Reshaping an antibody against a bacterial DUF718 protein

A threonine sat exposed on a helix of our target, a bacterial DUF718 domain-containing protein, offering a hydroxyl for hydrogen bonding and a methyl group for packing. Around it we had an antibody Fv, and in each round a script made substitutions in the best design so far, the baseline. Every structure and every verdict on binding here came from prediction, and nothing was measured.

The target: MPKFSNVVRCQVKPDAHEAFMAAFDDGPSYPGLQSQFVIKTGEHTYCSCGIWESEEALVAARPQMIGFLDTIRGLLVELSPELGLTDPVSGTVIYEEGLS

The starting antibody: VH: EVQLVQSGAEVKKPGESLKISCKASGYNLLALWIGWVRQMPGKGLEWMGIILIGVSDTRYSPSFQGQVTISADKSISTAYLQWSSLKASDTAMYYCARLNNSSFALDYWGQGTLVTVSS VL: DIQMTQSPSSLSASVGDRVTITCQASQDTGFGYNWYQQKPGKAPKLLIYDATSLETGVPSRFSGSGSGTDFTLTISSLQPEDIATYYCQQGYYQLLLTFGQGTKVEIK

Modelled complex:
């Protein structure tokens, strides 16, 4: 089965950077999540990136991911009326290269 | 690694106000969700509500919305549970506890604060 | 709105007996289930999280199982120090937590 990826863009309140980063210390462990990282894309903007063994694994984890989001909603700024608090994108991994 | 220490037992009369506290100490307190649990004498555990101390994001159980106030002072890592006017039916043990973000388990508990409201 | 029904409400067993406590949720939400032990006069203590994971320091005679809406806490060999009330609990959206009504365990 092909790997699957999700990317979630968000913006954090000016005084909430440390609390946002600390939330991942107790973050959930999802079956089938192979790697996860968070990149800082601007002064207050971030992307959370996940690589999953399959789309089915991500779908099965969605309740817990929404639950985790519920724990950090108070740290986030609405991106726009259309997007709300987060901007998620997902899709099949069609190219991957490991470089050591 | 996280310790929760609650304020001492209280004996009050109906109509009086009360504010009890839960102070967190230990390592890495920046994203700290502290919830409150009521246990009436001889009864089970009841979820009251929760606060994220750093930004005072507060969520109430529907049964307790408007009945109590949950607040925090992030400068001293302390959460509060407050009544403006106590009733005899508020007599109970009140626990604070830390929420684990992934399991939604309460993994660290305070020792409890006994509140007795009688005339 | 999630309701948790725990059974039995109380039980009495001998030291060494296998004890089973069940918890049923009103719907399958995909959230994990947690179990707590509360000894008389003490604060509750987390035993099991995410239905099956044993909390650090909890004796291996405790185990959790189940999926969907039906969950079980098992004590494989009841010990005198296991006298307590046991609670199941589930998280839900908007940080709404729900507890079962509790099971009081006593030694014969």

Residues were numbered sequentially along each chain, without an antibody numbering scheme. Our threonine was target Thr71, on the helical stretch from Pro63 to Leu75 that loops from both antibody chains approached. Beside it lay a second target helix, carrying Glu18, Ala19, Ala22, Ala23 and Asp26, which faced the first heavy-chain loop.

Round one combined heavy-chain S102T with light-chain Y93P. The serine had rested against target Pro28, and the tyrosine against target Ile66. When both went into the antibody, predicted affinity fell, so we kept the starting design. The variant could not be placed reliably on the target. Proline may have distorted its loop, but the two effects could not be separated.

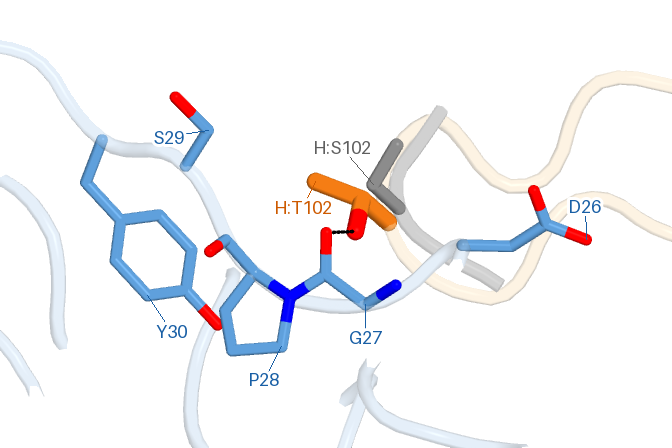
Heavy-chain S102T near target Asp26 through Tyr30, with the old side chain gray, the new one orange and target residues blue. Dashes in these pictures mark polar contacts in a single prediction; the text follows the consensus of the predictions, so the two can differ.

Round two made heavy-chain N28L and W33N. Asn28 had hydrogen-bonded to target Asp25, while Trp33 had lain against target Thr71 and bonded to its backbone. The modeled complex suggested essentially unchanged binding, and the baseline stayed. Leu28 found no lasting partner, and Asn33 only grazed the threonine. Heavy-chain Leu52 shifted from target Leu75 to Thr71, perhaps compensating for the missing ring, and heavy-chain Arg59 lost its bond to the backbone of target Asp70.

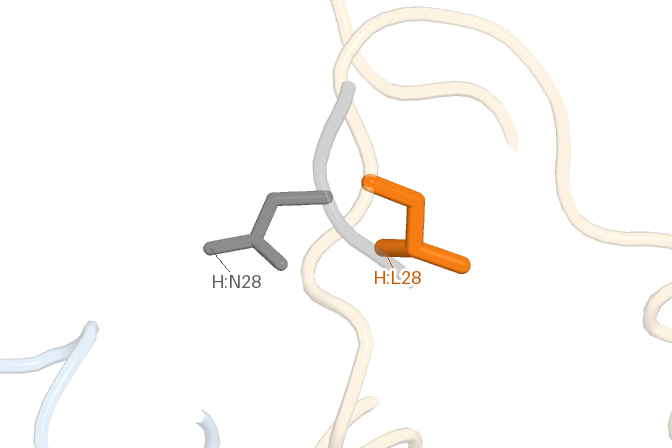
Heavy-chain N28L, with the old binder laid onto the new pose and no target residue near enough to draw.

Round three tried light-chain F31V, replacing a ring that had covered target Gly67. It was a predicted loss for binding, with no trustworthy arrangement of the complex. Glycine leaves a shallow, open patch on a helix, and valine was probably too short to cover it.

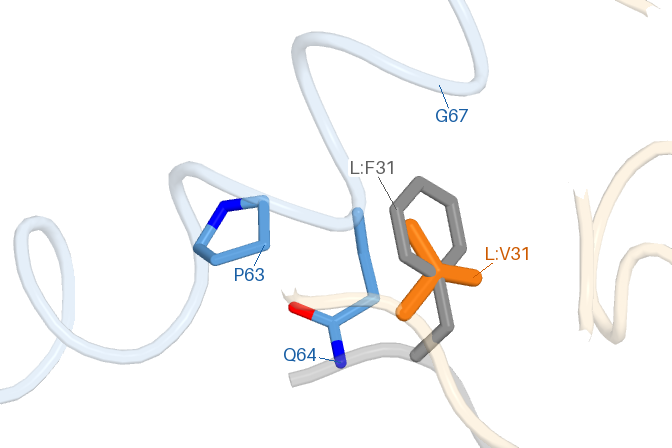
Light-chain F31V beside target Pro63, Gln64 and Gly67.

Round four paired heavy-chain N101D with light-chain T29S. The asparagine had sat against target Phe68 and Thr71, whereas the light-chain threonine had only brushed target Pro63. The prediction: a worse binder. Its position on the target was uncertain. A new negative charge near target Asp26 was a plausible cause, though the aspartate was not tested alone.

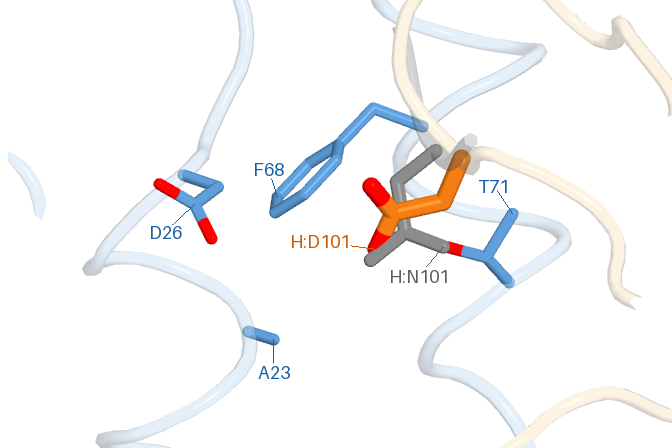
Heavy-chain N101D among target Ala23, Asp26, Phe68 and Thr71.

Round five made light-chain L95Q, at a leucine in marginal contact with target Asp70 and Thr71. The variant showed reduced binding in the prediction, and no dependable geometry emerged. So faint a contact hardly explained the loss, although leucine may have supported the neighboring loops in a way that polar glutamine could not.

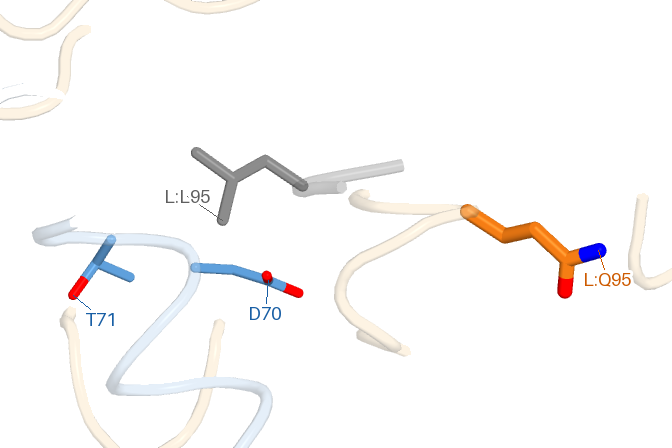
Light-chain L95Q laid onto the earlier design's pose, beside target Asp70 and Thr71.

Round six made heavy-chain F104Y, at another ring that had covered target Gly67. With tyrosine in place, predicted affinity rose, and this became the baseline. The ring stayed on Gly67, reached target Thr71 and gained a hydrogen bond to the Gly67 backbone. Light-chain Phe31 now met target Gln64, and light-chain Leu95 settled against Thr71. The likely advantage was that the added hydroxyl could use backbone left accessible by glycine without sacrificing the ring's packing.

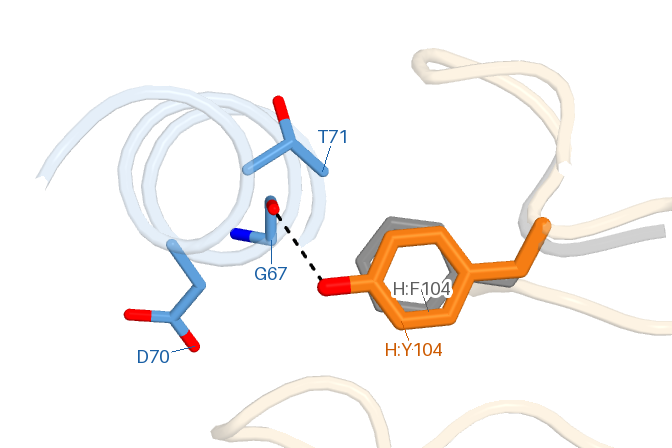
Heavy-chain F104Y beside target Gly67, Asp70 and Thr71.

Round seven combined heavy-chain N101T with light-chain Y93L. In this baseline the asparagine had touched target Phe68 and Thr71 and bonded to the backbone of target Ala23, while the tyrosine had leaned on target Ile66. The modeled complex suggested no real change in binding, so neither was kept. Threonine preserved the packing without the hydrogen bond, the new leucine met target Asp70, and light-chain Leu95 slipped off Thr71. The Ala23 bond and the Ile66 contact therefore looked dispensable.

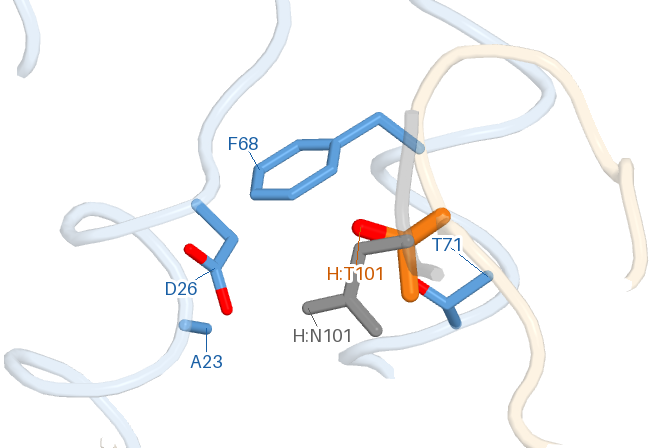
Heavy-chain N101T among target Ala23, Asp26, Phe68 and Thr71.

Round eight paired heavy-chain N101D with light-chain L95T, replacing that same asparagine and the leucine resting on target Thr71. The pair was a large predicted loss for binding and gave no credible placement. Repulsion from the acidic target surface, poorer hydrophobic packing, or both could have been responsible.

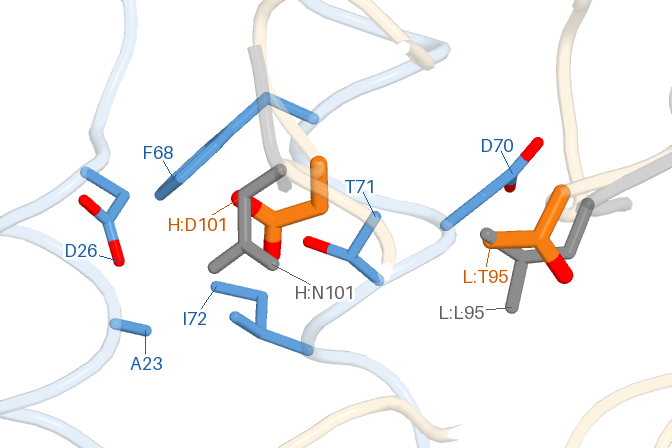
Heavy-chain N101D and light-chain L95T laid onto the earlier design's pose, near target Ala23, Asp26, Phe68, Asp70 and Thr71.

Round nine tried heavy-chain Y104R, exchanging the tyrosine that had spanned target Gly67 and Thr71 and bonded to the glycine's backbone. The computed result: a much worse binder. The complex was too uncertain to read contacts from. Arginine can donate hydrogen bonds, but its flexible, charged side chain was probably a poor replacement for an aromatic ring against the helix.

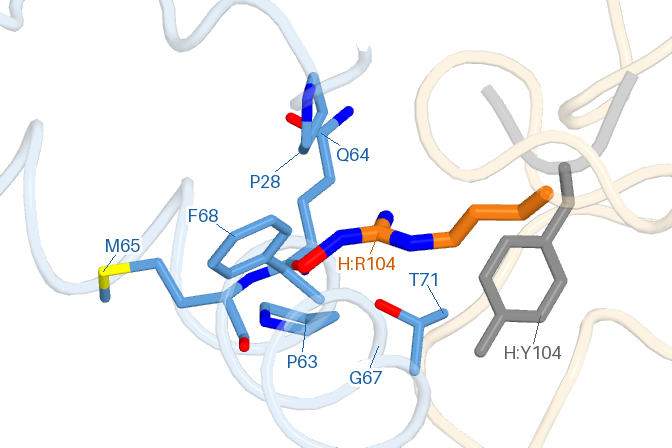
Heavy-chain Y104R with target residues including Pro28, Gln64, Gly67 and Thr71.

Round ten made heavy-chain Y104W, at the same tyrosine over target Gly67 and Thr71. This variant showed reduced predicted binding. Tryptophan retained the packing and the backbone bond and also reached target Asp70, but light-chain Leu95 lost its hold on Thr71. The larger ring may have crowded its neighbors, so touching more of the target need not have meant fitting it better.

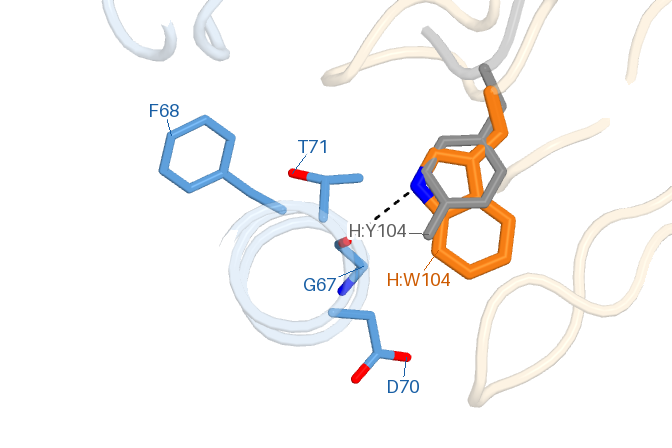
Heavy-chain Y104W beside target Gly67, Phe68, Asp70 and Thr71.

Round eleven made light-chain L95H, again at the leucine against target Thr71. When histidine went in, predicted affinity fell sharply, and the antibody had no well-defined position. Like glutamine and threonine before it, histidine brought polarity to a spot that seemed to prefer a hydrocarbon side chain. The baseline still carried only heavy-chain F104Y.

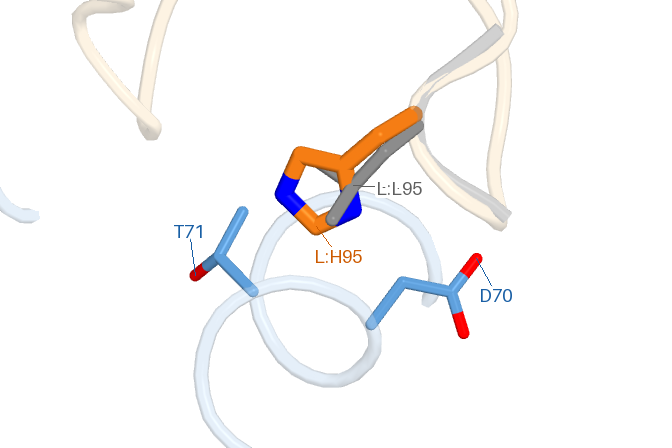
Light-chain L95H laid onto the earlier design's pose, beside target Asp70 and Thr71.

Round twelve combined heavy-chain L30A and N101R. The leucine had touched target Glu18, and the asparagine had contacted target Phe68, Thr71 and the Ala23 backbone. The modeled complex suggested tighter binding, and both substitutions entered the baseline. Alanine still touched Glu18, while arginine lay along Ala23, Phe68 and Thr71 and hydrogen-bonded to the threonine. A long, positive side chain plausibly suited this acid-flanked space between the helices, though the pairing left the credit unassigned.

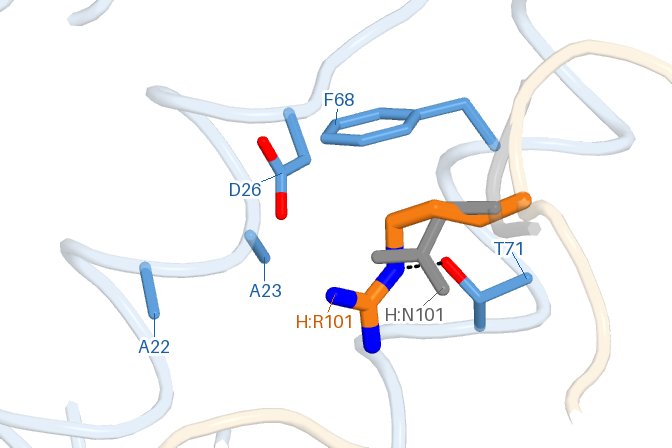
Heavy-chain N101R among target Ala22, Ala23, Asp26, Phe68 and Thr71.

Round thirteen tried heavy-chain L52F, at a leucine that had packed against target Leu75. It was computed to be roughly binding-neutral, and the baseline stayed. Phenylalanine kept the Leu75 contact, while heavy-chain Ala31 parted from target Ala19. Either hydrophobic side chain apparently served.

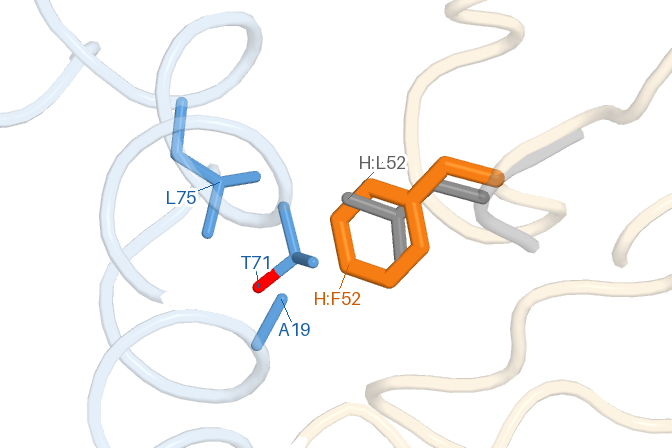
Heavy-chain L52F near target Ala19, Thr71 and Leu75.

Round fourteen paired heavy-chain Y104N with light-chain F31Y. The tyrosine had held its backbone bond and packing at target Gly67 and Thr71, and the phenylalanine had spread across target Pro63, Gln64 and Gly67. The prediction: a far worse binder, with no convincing arrangement on the target. Losing the heavy-chain ring was a reasonable suspect, given round nine, but the new light-chain hydroxyl could also have contributed.

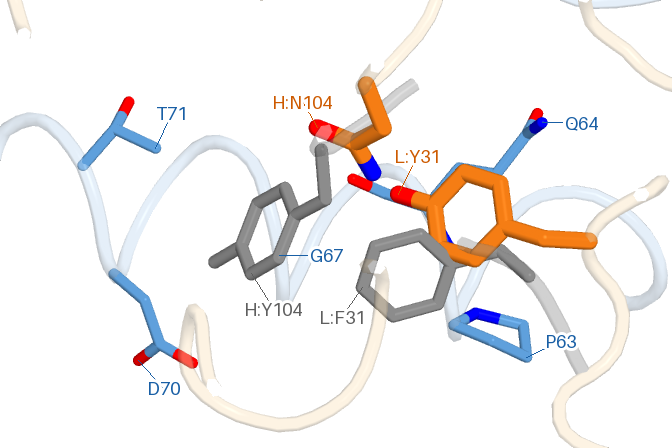
Light-chain F31Y and heavy-chain Y104N along target Pro63, Gln64, Gly67, Asp70 and Thr71.

Round fifteen made heavy-chain S102R and Y104R. The serine had touched target Pro28 and bonded through its own backbone to target Gln64, and the tyrosine had covered target Gly67 and Thr71. The variant showed greatly reduced predicted binding. Arg102 hydrogen-bonded to target Ser29 and the target backbone from Asp25 to Gly27, and packed against Gly27 and Pro28. Arg104, however, merely skimmed Gln64. The new bonds apparently could not make up for the lost grip on the helix.

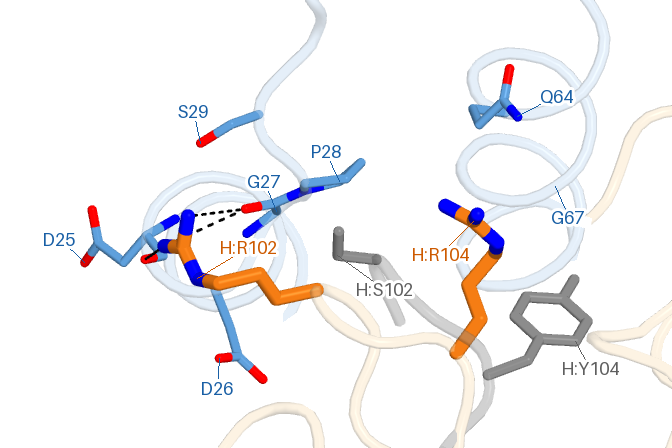
Heavy-chain S102R and Y104R with target Asp25 through Ser29, Gln64 and Gly67.

Round sixteen made heavy-chain G54Y, at a glycine that had had no consistent contact with the target. When tyrosine went in, predicted affinity rose, and we carried it forward. It hydrogen-bonded to target Glu18 and lay against target Ala19, which heavy-chain Ala31 gave up. The ring probably filled unused space, letting the second heavy-chain loop reach this helix.

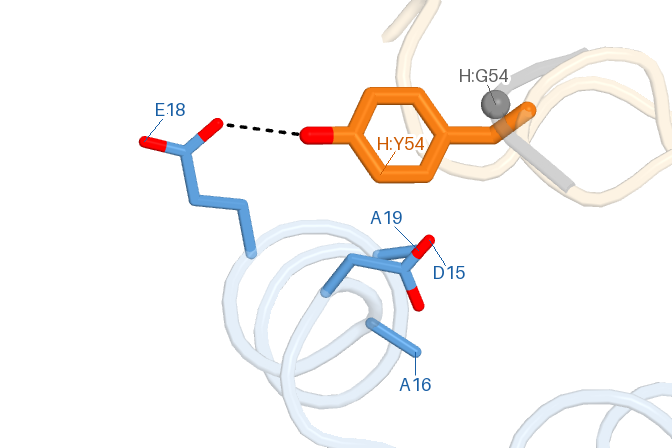
Heavy-chain G54Y near target Asp15, Ala16, Glu18 and Ala19.

Round seventeen combined heavy-chain A30L and L52F. The alanine had touched target Glu18 and Ala19, and the leucine target Leu75. The modeled complex suggested tighter binding, and both were kept. The restored Leu30 extended its packing to target Ala22, while Phe52 stayed on Leu75. Heavy-chain Ser102 regained its backbone bond to target Gln64, and light-chain Leu95 returned to target Thr71. In exchange, heavy-chain Ala31 left Ala22, and heavy-chain Asn28 and Tyr54 lost their bonds to target Asp26 and Glu18, respectively. Fuller hydrophobic packing may have outweighed those losses. L52F alone had been neutral, but on a different baseline, so the gain could not be assigned to the leucine.

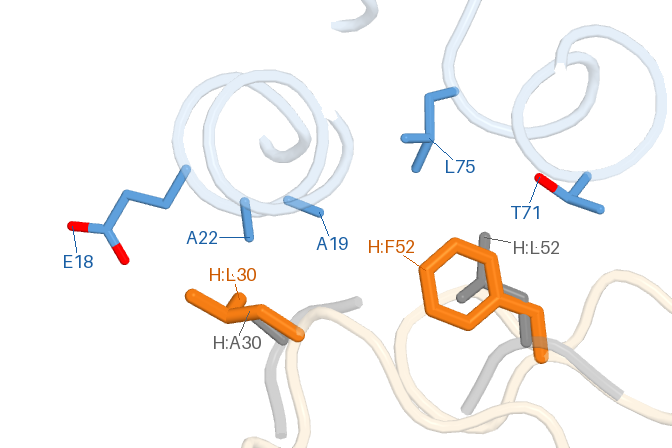
Heavy-chain A30L and L52F with target Glu18, Ala19, Ala22, Thr71 and Leu75.

That design was the best overall, with a confidently modeled interface and far better predicted binding than the start. It carried heavy-chain L52F, G54Y, N101R and F104Y, with the light chain unchanged.

The final antibody: VH: EVQLVQSGAEVKKPGESLKISCKASGYNLLALWIGWVRQMPGKGLEWMGIIFIYVSDTRYSPSFQGQVTISADKSISTAYLQWSSLKASDTAMYYCARLNRSSYALDYWGQGTLVTVSS VL: DIQMTQSPSSLSASVGDRVTITCQASQDTGFGYNWYQQKPGKAPKLLIYDATSLETGVPSRFSGSGSGTDFTLTISSLQPEDIATYYCQQGYYQLLLTFGQGTKVEIK

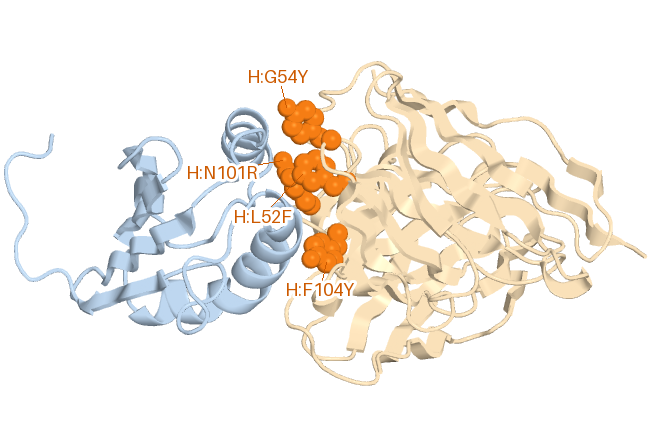
The whole final complex, with the target pale blue, the binder pale orange and side chains that differ from the start as orange spheres.

So what did this target want? The predictions most clearly favored close packing over target Gly67 and Thr71. At heavy-chain position 104 that meant tyrosine, a modest ring able to bond to the backbone, ahead of phenylalanine, tryptophan and arginine. Alongside it they favored an aromatic light-chain Phe31 and a hydrophobic light-chain Leu95. Between the helices, the best designs carried heavy-chain Arg101, which in the final model formed a salt bridge with target Asp26, although it was never tested alone.

Farther out, the predictions favored heavy-chain Tyr54, which ended up against target Ala19 and bonded to the backbone of target Asp15. They also supported hydrophobic side chains at heavy-chain position 30, over target Glu18, Ala19 and Ala22, and at position 52, against target Leu75. They argued against removing the ring at heavy-chain 104, shrinking light-chain 31 or making light-chain 95 polar, and, on paired evidence only, against an acid at heavy-chain 101. Above all, they favored keeping the helix around target Gly67 covered, even when new hydrogen bonds were on offer elsewhere.